# Shaping an antibody against an OmpR/PhoB-type domain

The target was an OmpR/PhoB-type domain-containing protein from Hyphomicrobiales. The site on it combined parts of two helices, the loops that follow them and short strands near the C-terminus.

Target sequence: MHTLEERVRQLEEILAPSSVDIPVEWGLTITEKRVYACLASRAMASKAMIFQSLYSDQLEEPDPRIIDVFVCKLRKKLKPFGIAIATVRGEGYAL

The binder was an antibody Fv, which began as: VH: QVQLVQSGAEVKKPGASVKVSCKAFGYIPTYSVVHWVRQAPGQGLEWVGWISTSEGQTNYAQKFQGRVTMTRDTSISTAYMELSRLRSDDTAVYYCARRDGYLSGLPIWGQGTMVTVSS VL: DIQMTQSPSSVSASVGDRVTIACRASESIDSSLNWYQQRPGKAPQLLIYAADKLQSGVPSRFSGSGSGTDFTLTINSLQPEDFATYYCQQDYELPFTFGGGTKLEIK

Predicted complex (target, then binder):
């Protein structure tokens, strides 16, 4: 039998947008943190998956090609820390 | 540190299939990927593909698409690579390998599994 | 696919020598370049990741440099245990690809 507190903790883990640690020293913006968390939570994230994680509830959706811009920015910021983001050509990105 | 232990050597005939296992010992992060890399005798290294051990998502090098299947059993911390319709040029040592956390590169390798395909 | 070209394919050197191994990518891979050492009959061992970062436990006589398409592994003051085959590998784009290898032999 689970206590109510344990049930809440389990639900919070299921509903959490990410359990990924993002060190402050990486200097990521809020959007860049969301992109990183999307990539770190799966083996490969399509551009559509990343876009949905950022803009699913917006009335005006930006050009989906903006995902490539955010990944470019992430690559620059993560390079000093030894983190590579791989391109899956025509599909998306992977950590 | 995580350690990877692979299944033993296999001898197969052309047209058969082989399934290599890679068991992980030690801490395994929730979101982790096992890579498979092969090396034919006297030759270089060739990436075969990967599998997410948490979700089972896969990505295969095009050369192996349609012949390779990667699976995992999270209950025993084991990843598998199955290669079908074997040919003599599939003779190689097959390695599993992993990252260490979020850093790039593959610092953690299994000992390798020799697969010999001969008539 | 991104092709990785290593040169030389082999090199003979003596203990104490300085050796430089080159790796060239067919397209820019930024700094997404790793170096591995492989001794006969053993699994590869990571030496350098992200072009110039030394893997934990690797002696400081190993260093990496480069960005874009041209990369170099340098081994200062060779030791007997450094006679092995060295591979570069890109992780910028799937499929990941390796260089053809450079065999470092004792002179």
């Amino acid at each position: 039998m689970h206590t109510l507190e344990e049930r809440v903790r389990q639900l919070e883990e299921i509903l959490a947008p990410s359990s990924v640690d993002i060190p402050v020293e990486w200097g990521l913006t809020i959007t860049e943190k969301r992109v990183y968390a999307c990539l770190a939570s799966r083996a490969m994230a399509s551009k559509a998956m990343i876009f949905q994680s950022l803009y699913s509830d917006q009335l005006e959706e930006p050009d989906p090609r903006i995902i490539d811009v955010f990944v470019c920015k992430l690559r620059k910021k993560l390079k000093p820390f030894g983190i590579a983001i791989a391109t899956v050509r025509g599909e998306g990105y992977a950590l | 540190q995580v350690q990877l232990v692979q299944s033993g050597a296999e001898v197969k005939k052309p047209g058969a299939s082989v399934k290599v296992s890679c068991k992980a010992f030690g801490y395994i992060p929730t979101y982790s990927v096992v890579h498979w890399v092969r090396q034919a005798p006297g030759q270089g290294l060739e990436w075969v593909g990967w599998i997410s051990t948490s979700e089972g998502q896969t990505n295969y090098a095009q050369k192996f698409q349609g012949r390779v299947t990667m699976t995992r059993d999270t209950s025993i911390s084991t990843a598998y690579m199955e290669l079908s319709r074997l040919r003599s040029d599939d003779t190689a040592v097959y390695y599993c390998a992993r990252r260490d956390g979020y850093l790039s590169g593959l610092p953690i390798w299994g000992q390798g599994t020799m697969v010999t395909v001969s008539s | 696919d991104i092709q990785m070209t290593q040169s030389p394919s082999s090199v003979s050197a003596s203990v104490g020598d300085r050796v430089t191994i080159a790796c060239r990518a067919s397209e820019s891979i930024d700094s997404s370049l790793n170096w591995y050492q492989q001794r006969p009959g053993k699994a590869p061992q990571l030496l350098i990741y992200a072009a110039d970062k030394l893997q934990s436990g690797v002696p400081s006589r190993f260093s990496g440099s480069g960005s874009g398409t041209d990369f170099t592994l340098t081994i200062n003051s060779l030791q007997p245990e450094d006679f092995a085959t060295y591979y570069c590998q890109q992780d910028y784009e799937l499929p990941f690809t390796f260089g053809g290898g450079t065999k470092l032999e004792i002179k």

Numbering is sequential along each chain and follows no antibody scheme. Binder residues are labelled heavy or light, and residues with neither label belong to the target. A script chose the edits, and each step was compared with the template, meaning the best design up to that point. All structures and effects on binding were computed predictions, and none was measured.

## The two CDR3 loops

Here's what light Y92R did to the binder: it lowered the predicted affinity. In CDR-L3, light Tyr92 had rested against target Arg75, while its backbone made hydrogen bonds to Arg75 and to the backbone of Thr87. The variant adopted a different pose, in which the arginine only grazed Val24. A positive charge next to Arg75 may have made the original arrangement unfavorable. The starting design remained the template.

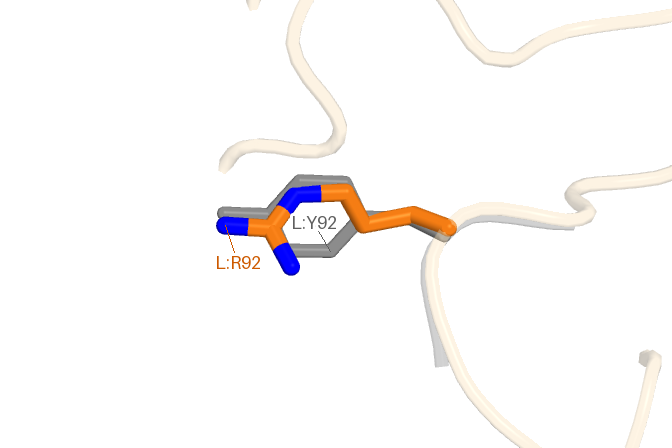
Light Y92R, with the old binder laid onto the new pose; close-ups show the old side chain in gray, the new in orange and target residues in blue, though none is near enough to draw here. The close-ups each come from a single predicted structure, whose polar contacts are dashed; the text follows the consensus of the predictions, so the two can differ.

Heavy Y102R, within CDR-H3, favored binding in the prediction. The tyrosine had packed against target Trp26 and Ile83. Arginine kept both contacts and added a salt bridge to Asp21, along with a hydrogen bond to that residue's backbone. Its long hydrocarbon stem can lie against nonpolar groups while the charged tip reaches an acid, which plausibly explains the gain. This variant became the template.

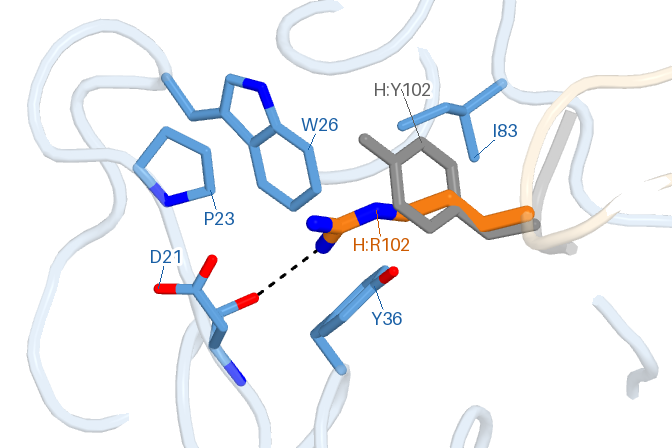
Heavy Y102R with target Asp21, Pro23, Trp26, Tyr36 and Ile83, the old binder laid onto the new pose.

## CDR-H2 and the target loops around Ala43 and Glu91

With heavy W50L, the modelled association seemed to deteriorate sharply. In the template, heavy Trp50 lay against target Ala43, whereas leucine found no lasting partner. Light Phe96 also lost its contact with Ala86. The broad indole ring probably filled space that leucine could not, and may have supported the neighboring light chain. The tryptophan stayed.

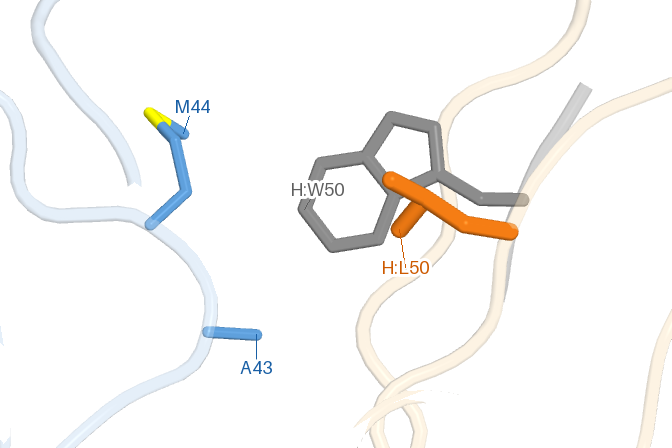
Heavy W50L beside target Ala43 and Met44.

Introducing heavy N59D greatly decreased the predicted affinity. The asparagine had only brushed target Val88, but aspartate put a negative charge close to Glu91. The pose shifted, and heavy Arg102 lost its hold on Asp21 and Trp26. Since asparagine and aspartate are nearly the same size, charge repulsion is the likeliest cause. The edit was dropped.

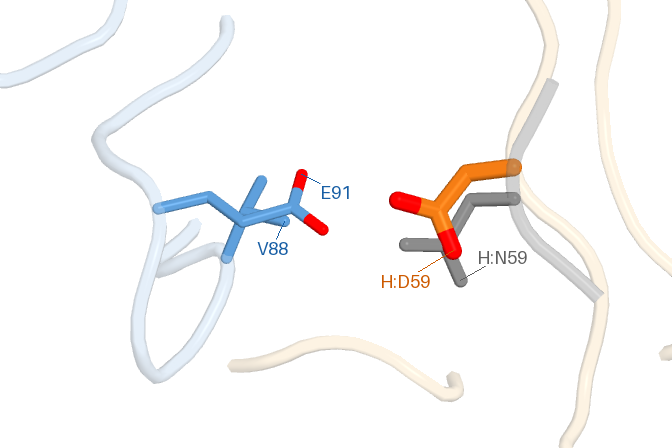
Heavy N59D with target Val88 and Glu91.

Here's what heavy S52F did: it lowered the computed affinity by a wide margin. Serine had scarcely reached target Ala43, while phenylalanine pressed against Ser41, Arg42 and Ala43. Elsewhere, heavy Arg102 again parted from Asp21 and Trp26. The bulky ring may have gained its local contacts at the expense of the overall fit. The template kept its serine.

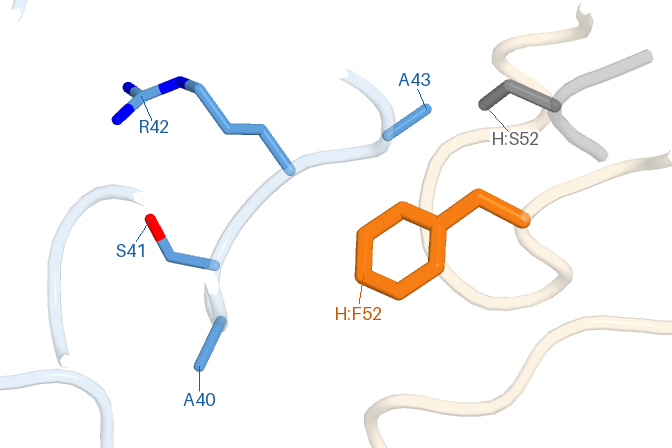
Heavy S52F facing target Ala40, Ser41, Arg42 and Ala43.

## Around target Gly82 and Ala43

Light K53S, within CDR-L2, was predicted to disfavor binding. The lysine had stretched along target Pro80, Phe81 and Gly82 and hydrogen-bonded to the Pro80 backbone. Serine, apparently too short to span that distance, made no stable contact. Heavy Leu103 picked up a contact with Gly82, but heavy Arg102 lost Asp21 and Trp26. The edit was not kept.

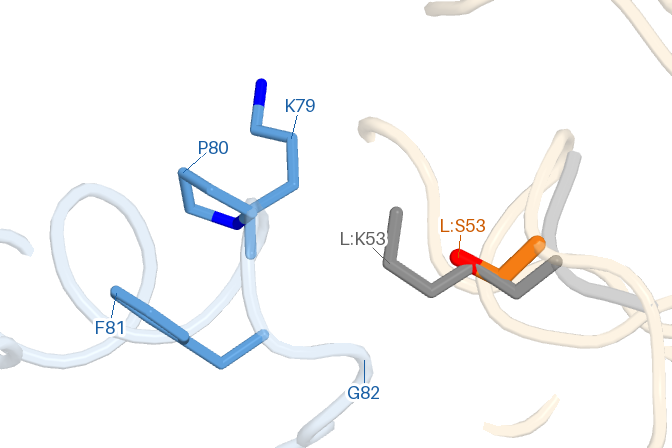
Light K53S alongside target Lys79, Pro80, Phe81 and Gly82.

With heavy S104A, the modelled association seemed to improve. This CDR-H3 serine had bonded to the backbone of target Gly82 through both its main chain and its hydroxyl, and had touched Ala84. Alanine retained just the main-chain bond, while heavy Glu55 gained a contact with Arg42. The local contacts do not explain the improvement, although a hydroxyl can cost more to strip of water than its hydrogen bond repays. The alanine joined heavy Arg102 in the template.

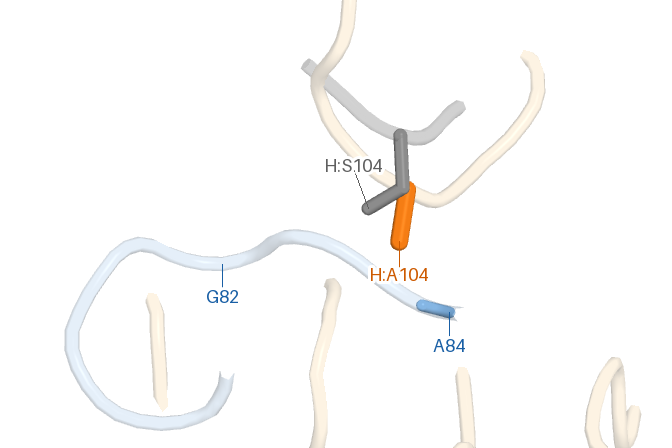
Heavy S104A with target Gly82 and Ala84.

Introducing heavy S52M into CDR-H2 decreased the expected affinity. Like phenylalanine, methionine turned a glancing contact with target Ala43 into packing across Ser41, Arg42 and Ala43. Its neighbors rearranged: heavy Tyr31 reached Ala40 and heavy Gln57 bonded to the Ala43 backbone, but heavy Tyr31 and heavy Glu55 both lost Arg42. The two edits at this position suggest that it had little room for a large side chain. Serine stayed.

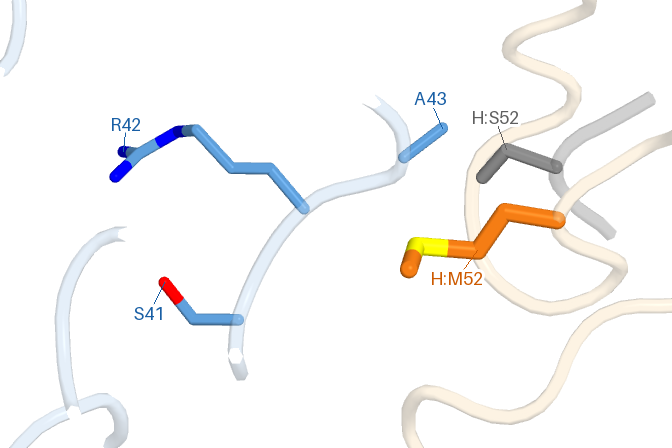
Heavy S52M facing target Ser41, Arg42 and Ala43.

## CDR-L3 and the target strand

Here's what light S31I, Y92S and L94D did together: they sharply lowered the predicted affinity. In the template, light Ser31 of CDR-L1 touched target Lys79, light Tyr92 lay against Arg75 and light Leu94 against Val88. The latter two binder residues also paired their backbones with Thr87. The variant could not be placed reliably on the target, so its contacts are unknown. Losing the side chains around that pairing could have destabilized it, but no single edit can be blamed, and all three were discarded.

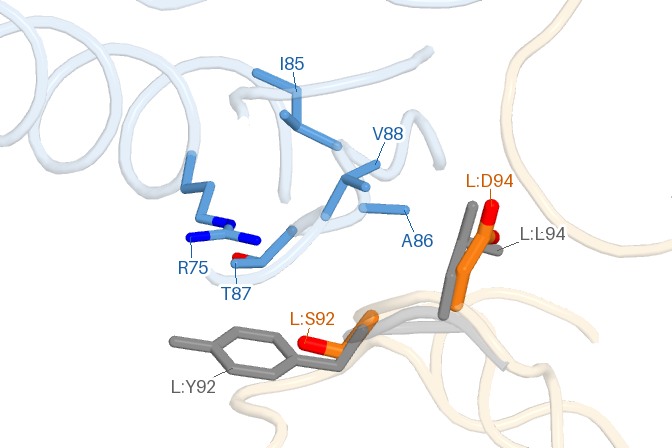
Light Y92S and L94D with target Arg75 and Ile85 through Val88, the variant laid onto the earlier design's pose.

Light F96P, further along CDR-L3, strongly disfavored binding in the prediction. The phenylalanine ring had covered target Ala86, and proline made no consistent contact. An alanine projects so little that its partner must supply the reach. Proline lacks that reach and may also have distorted the loop by constraining its backbone. The template was unchanged.

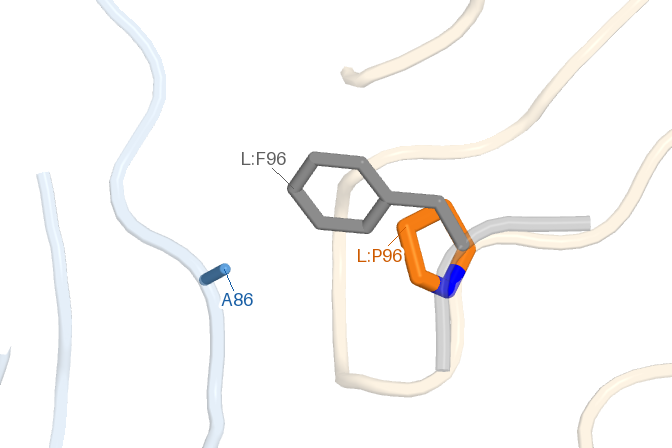
Light F96P opposite target Ala86.

## The target's Gly82 loop and its surroundings

With heavy A104M, the computed association seemed to deteriorate badly. Methionine preserved alanine's main-chain bond to target Gly82 and added packing against Gly82, Ile83 and Ala84. However, heavy Arg99 lost its hydrogen bond to the Leu95 backbone, and light Ala50 came away from Gly82. The longer side chain probably acted as a wedge. Alanine was retained.

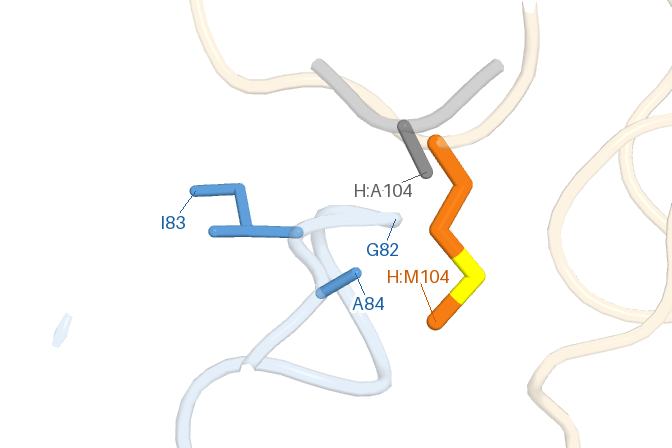
Heavy A104M with target Gly82, Ile83 and Ala84.

Introducing heavy Q57W, heavy L103I and light K53I in one step increased the predicted affinity. In CDR-H2, heavy Gln57 had touched target Ala43 and bonded to the Met44 backbone. Tryptophan gave up that bond and spread across Ala43, Met44 and Val88, a nonpolar patch suited to a large ring. Heavy Ile103, like the leucine before it, only skimmed the Gly82 loop. Light Ile53 exchanged the lysine's hydrogen bond and packing for faint contacts with Lys79, Pro80 and Gly82.

Elsewhere, heavy Glu55 settled against Ala43 and bonded to its backbone, and light Asp52 formed a salt bridge with Lys79. Packing was lost between light Ala50 and Gly82, and between light Leu94 and Val88. The tryptophan is a tempting explanation, but none of these edits was tested alone, so the credit belongs to the set. All three entered the template.

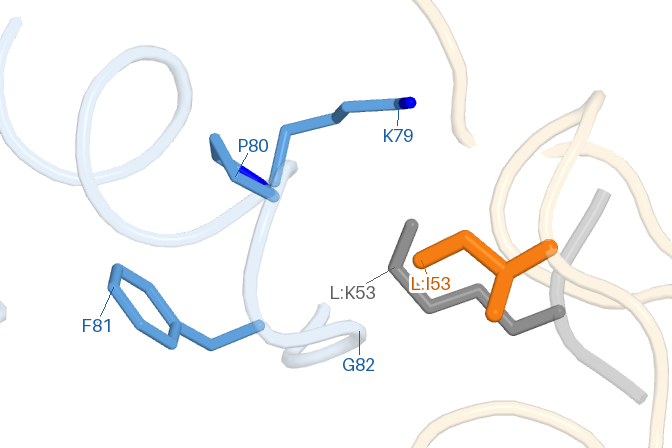
Light K53I alongside target Lys79, Pro80, Phe81 and Gly82.

Here's what light I53P did: it lowered the modelled affinity. Isoleucine's faint contacts with target Lys79, Pro80 and Gly82 gave way to no steady contact at all, as had happened with serine. A longer side chain seemed useful here, and proline may also have strained CDR-L2. Isoleucine stayed.

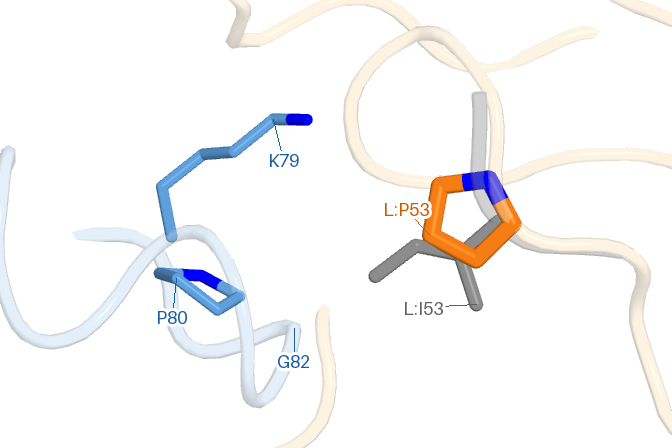
Light I53P near target Lys79, Pro80 and Gly82.

Light A50W, in the same binder loop, was predicted to disfavor binding strongly. Alanine had sat just within reach of target Lys79 and Gly82. Tryptophan packed against both, as well as Ile83 and Ala84, and hydrogen-bonded to the backbone at Gly82 and Ile83. Light Ser31 also gained a bond to Lys79. These added contacts do not account for the result, though crowding is one possibility. The edit was dropped.

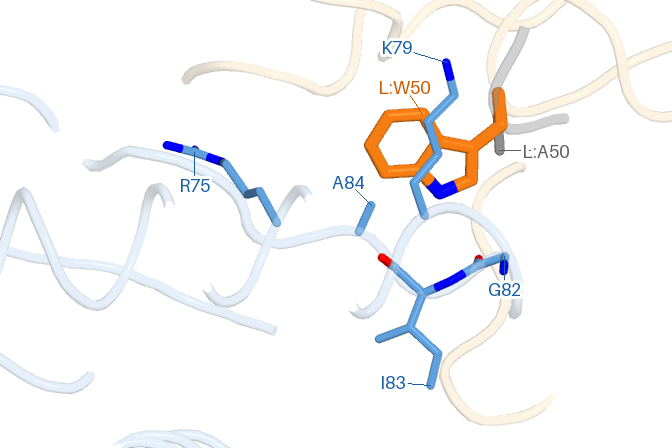
Light A50W among target Arg75, Lys79, Gly82, Ile83 and Ala84.

## CDR-L3 opposite target Ala86

With light F96V, the predicted association seemed to weaken. Valine did not maintain the ring's contact with target Ala86. Light Leu94 regained Val88, while light Glu93 stopped packing against Arg89. Taken with the proline variant, this suggests that a nonpolar side chain was not enough without the size to reach Ala86. Phenylalanine was retained.

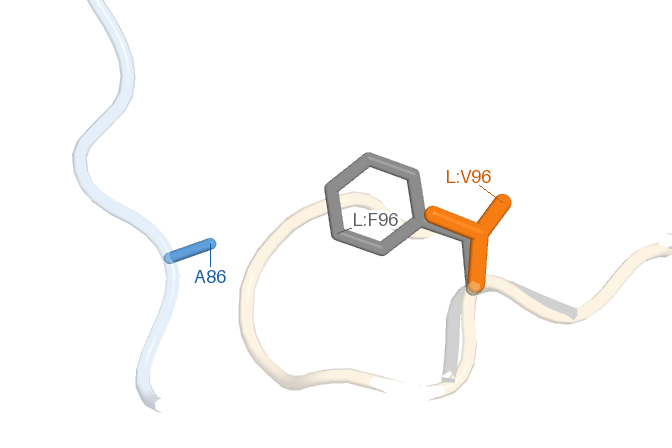
Light F96V opposite target Ala86.

Introducing light D91M greatly decreased the computed affinity. Aspartate had only brushed target Ala84, Ile85 and Ala86, and methionine likewise grazed Ile85 and Ala86. Light Leu94 picked up Val88, and heavy Arg102 lost a contact it had by then with Ala40. Such small changes hardly explain so large a drop. The aspartate may have helped organize the antibody's own loops, and it stayed in place.

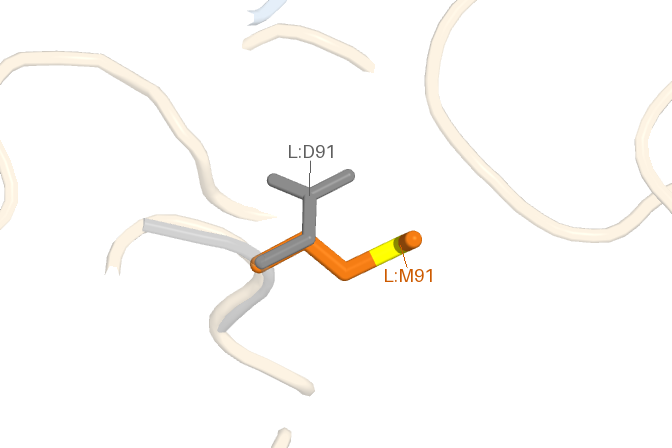
Light D91M, with the old binder laid onto the new pose and no target residue near enough to draw.

## The whole interface

The best design carried heavy Q57W, Y102R, L103I and S104A, together with light K53I. It was predicted to bind far better than the starting antibody, and its interface was modelled with confidence.

Its sequence was: VH: QVQLVQSGAEVKKPGASVKVSCKAFGYIPTYSVVHWVRQAPGQGLEWVGWISTSEGWTNYAQKFQGRVTMTRDTSISTAYMELSRLRSDDTAVYYCARRDGRIAGLPIWGQGTMVTVSS VL: DIQMTQSPSSVSASVGDRVTIACRASESIDSSLNWYQQRPGKAPQLLIYAADILQSGVPSRFSGSGSGTDFTLTINSLQPEDFATYYCQQDYELPFTFGGGTKLEIK

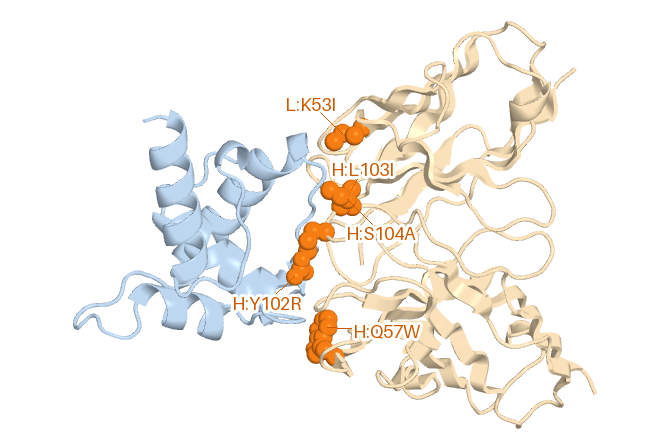
The final complex, with the target in pale blue, the binder in pale orange and the side chains that differ from the start as orange spheres.

The predictions favored a binder that gripped the target's exposed backbone. Light Tyr92 and light Leu94 paired with Thr87, heavy Ala104 with Gly82, and heavy Arg99 bonded to Leu95. Large rings covered small nonpolar residues, with light Phe96 on Ala86 and heavy Trp50 on Ala94 or, in an earlier template, Ala43. Heavy Trp57 fitted that pattern, although it was only tested in combination.

Arginine was favored over tyrosine at heavy 102, but its partners changed. It first reached Asp21 and ended against Ala40 and Leu95, bonded to the Ala40 backbone, so its reach may matter more than any one salt bridge. Acidic residues met the target's positive charges, light Glu27 and light Glu93 at Arg89 and light Asp52 at Lys79.

The predictions preferred small side chains at heavy 52, heavy 104 and light 50, where bulk added contacts yet fared worse. They also argued against a positive charge at light 92, a negative one at heavy 59, serine or proline at light 53, methionine in place of light Asp91, and smaller replacements for the rings at heavy 50 and light 96.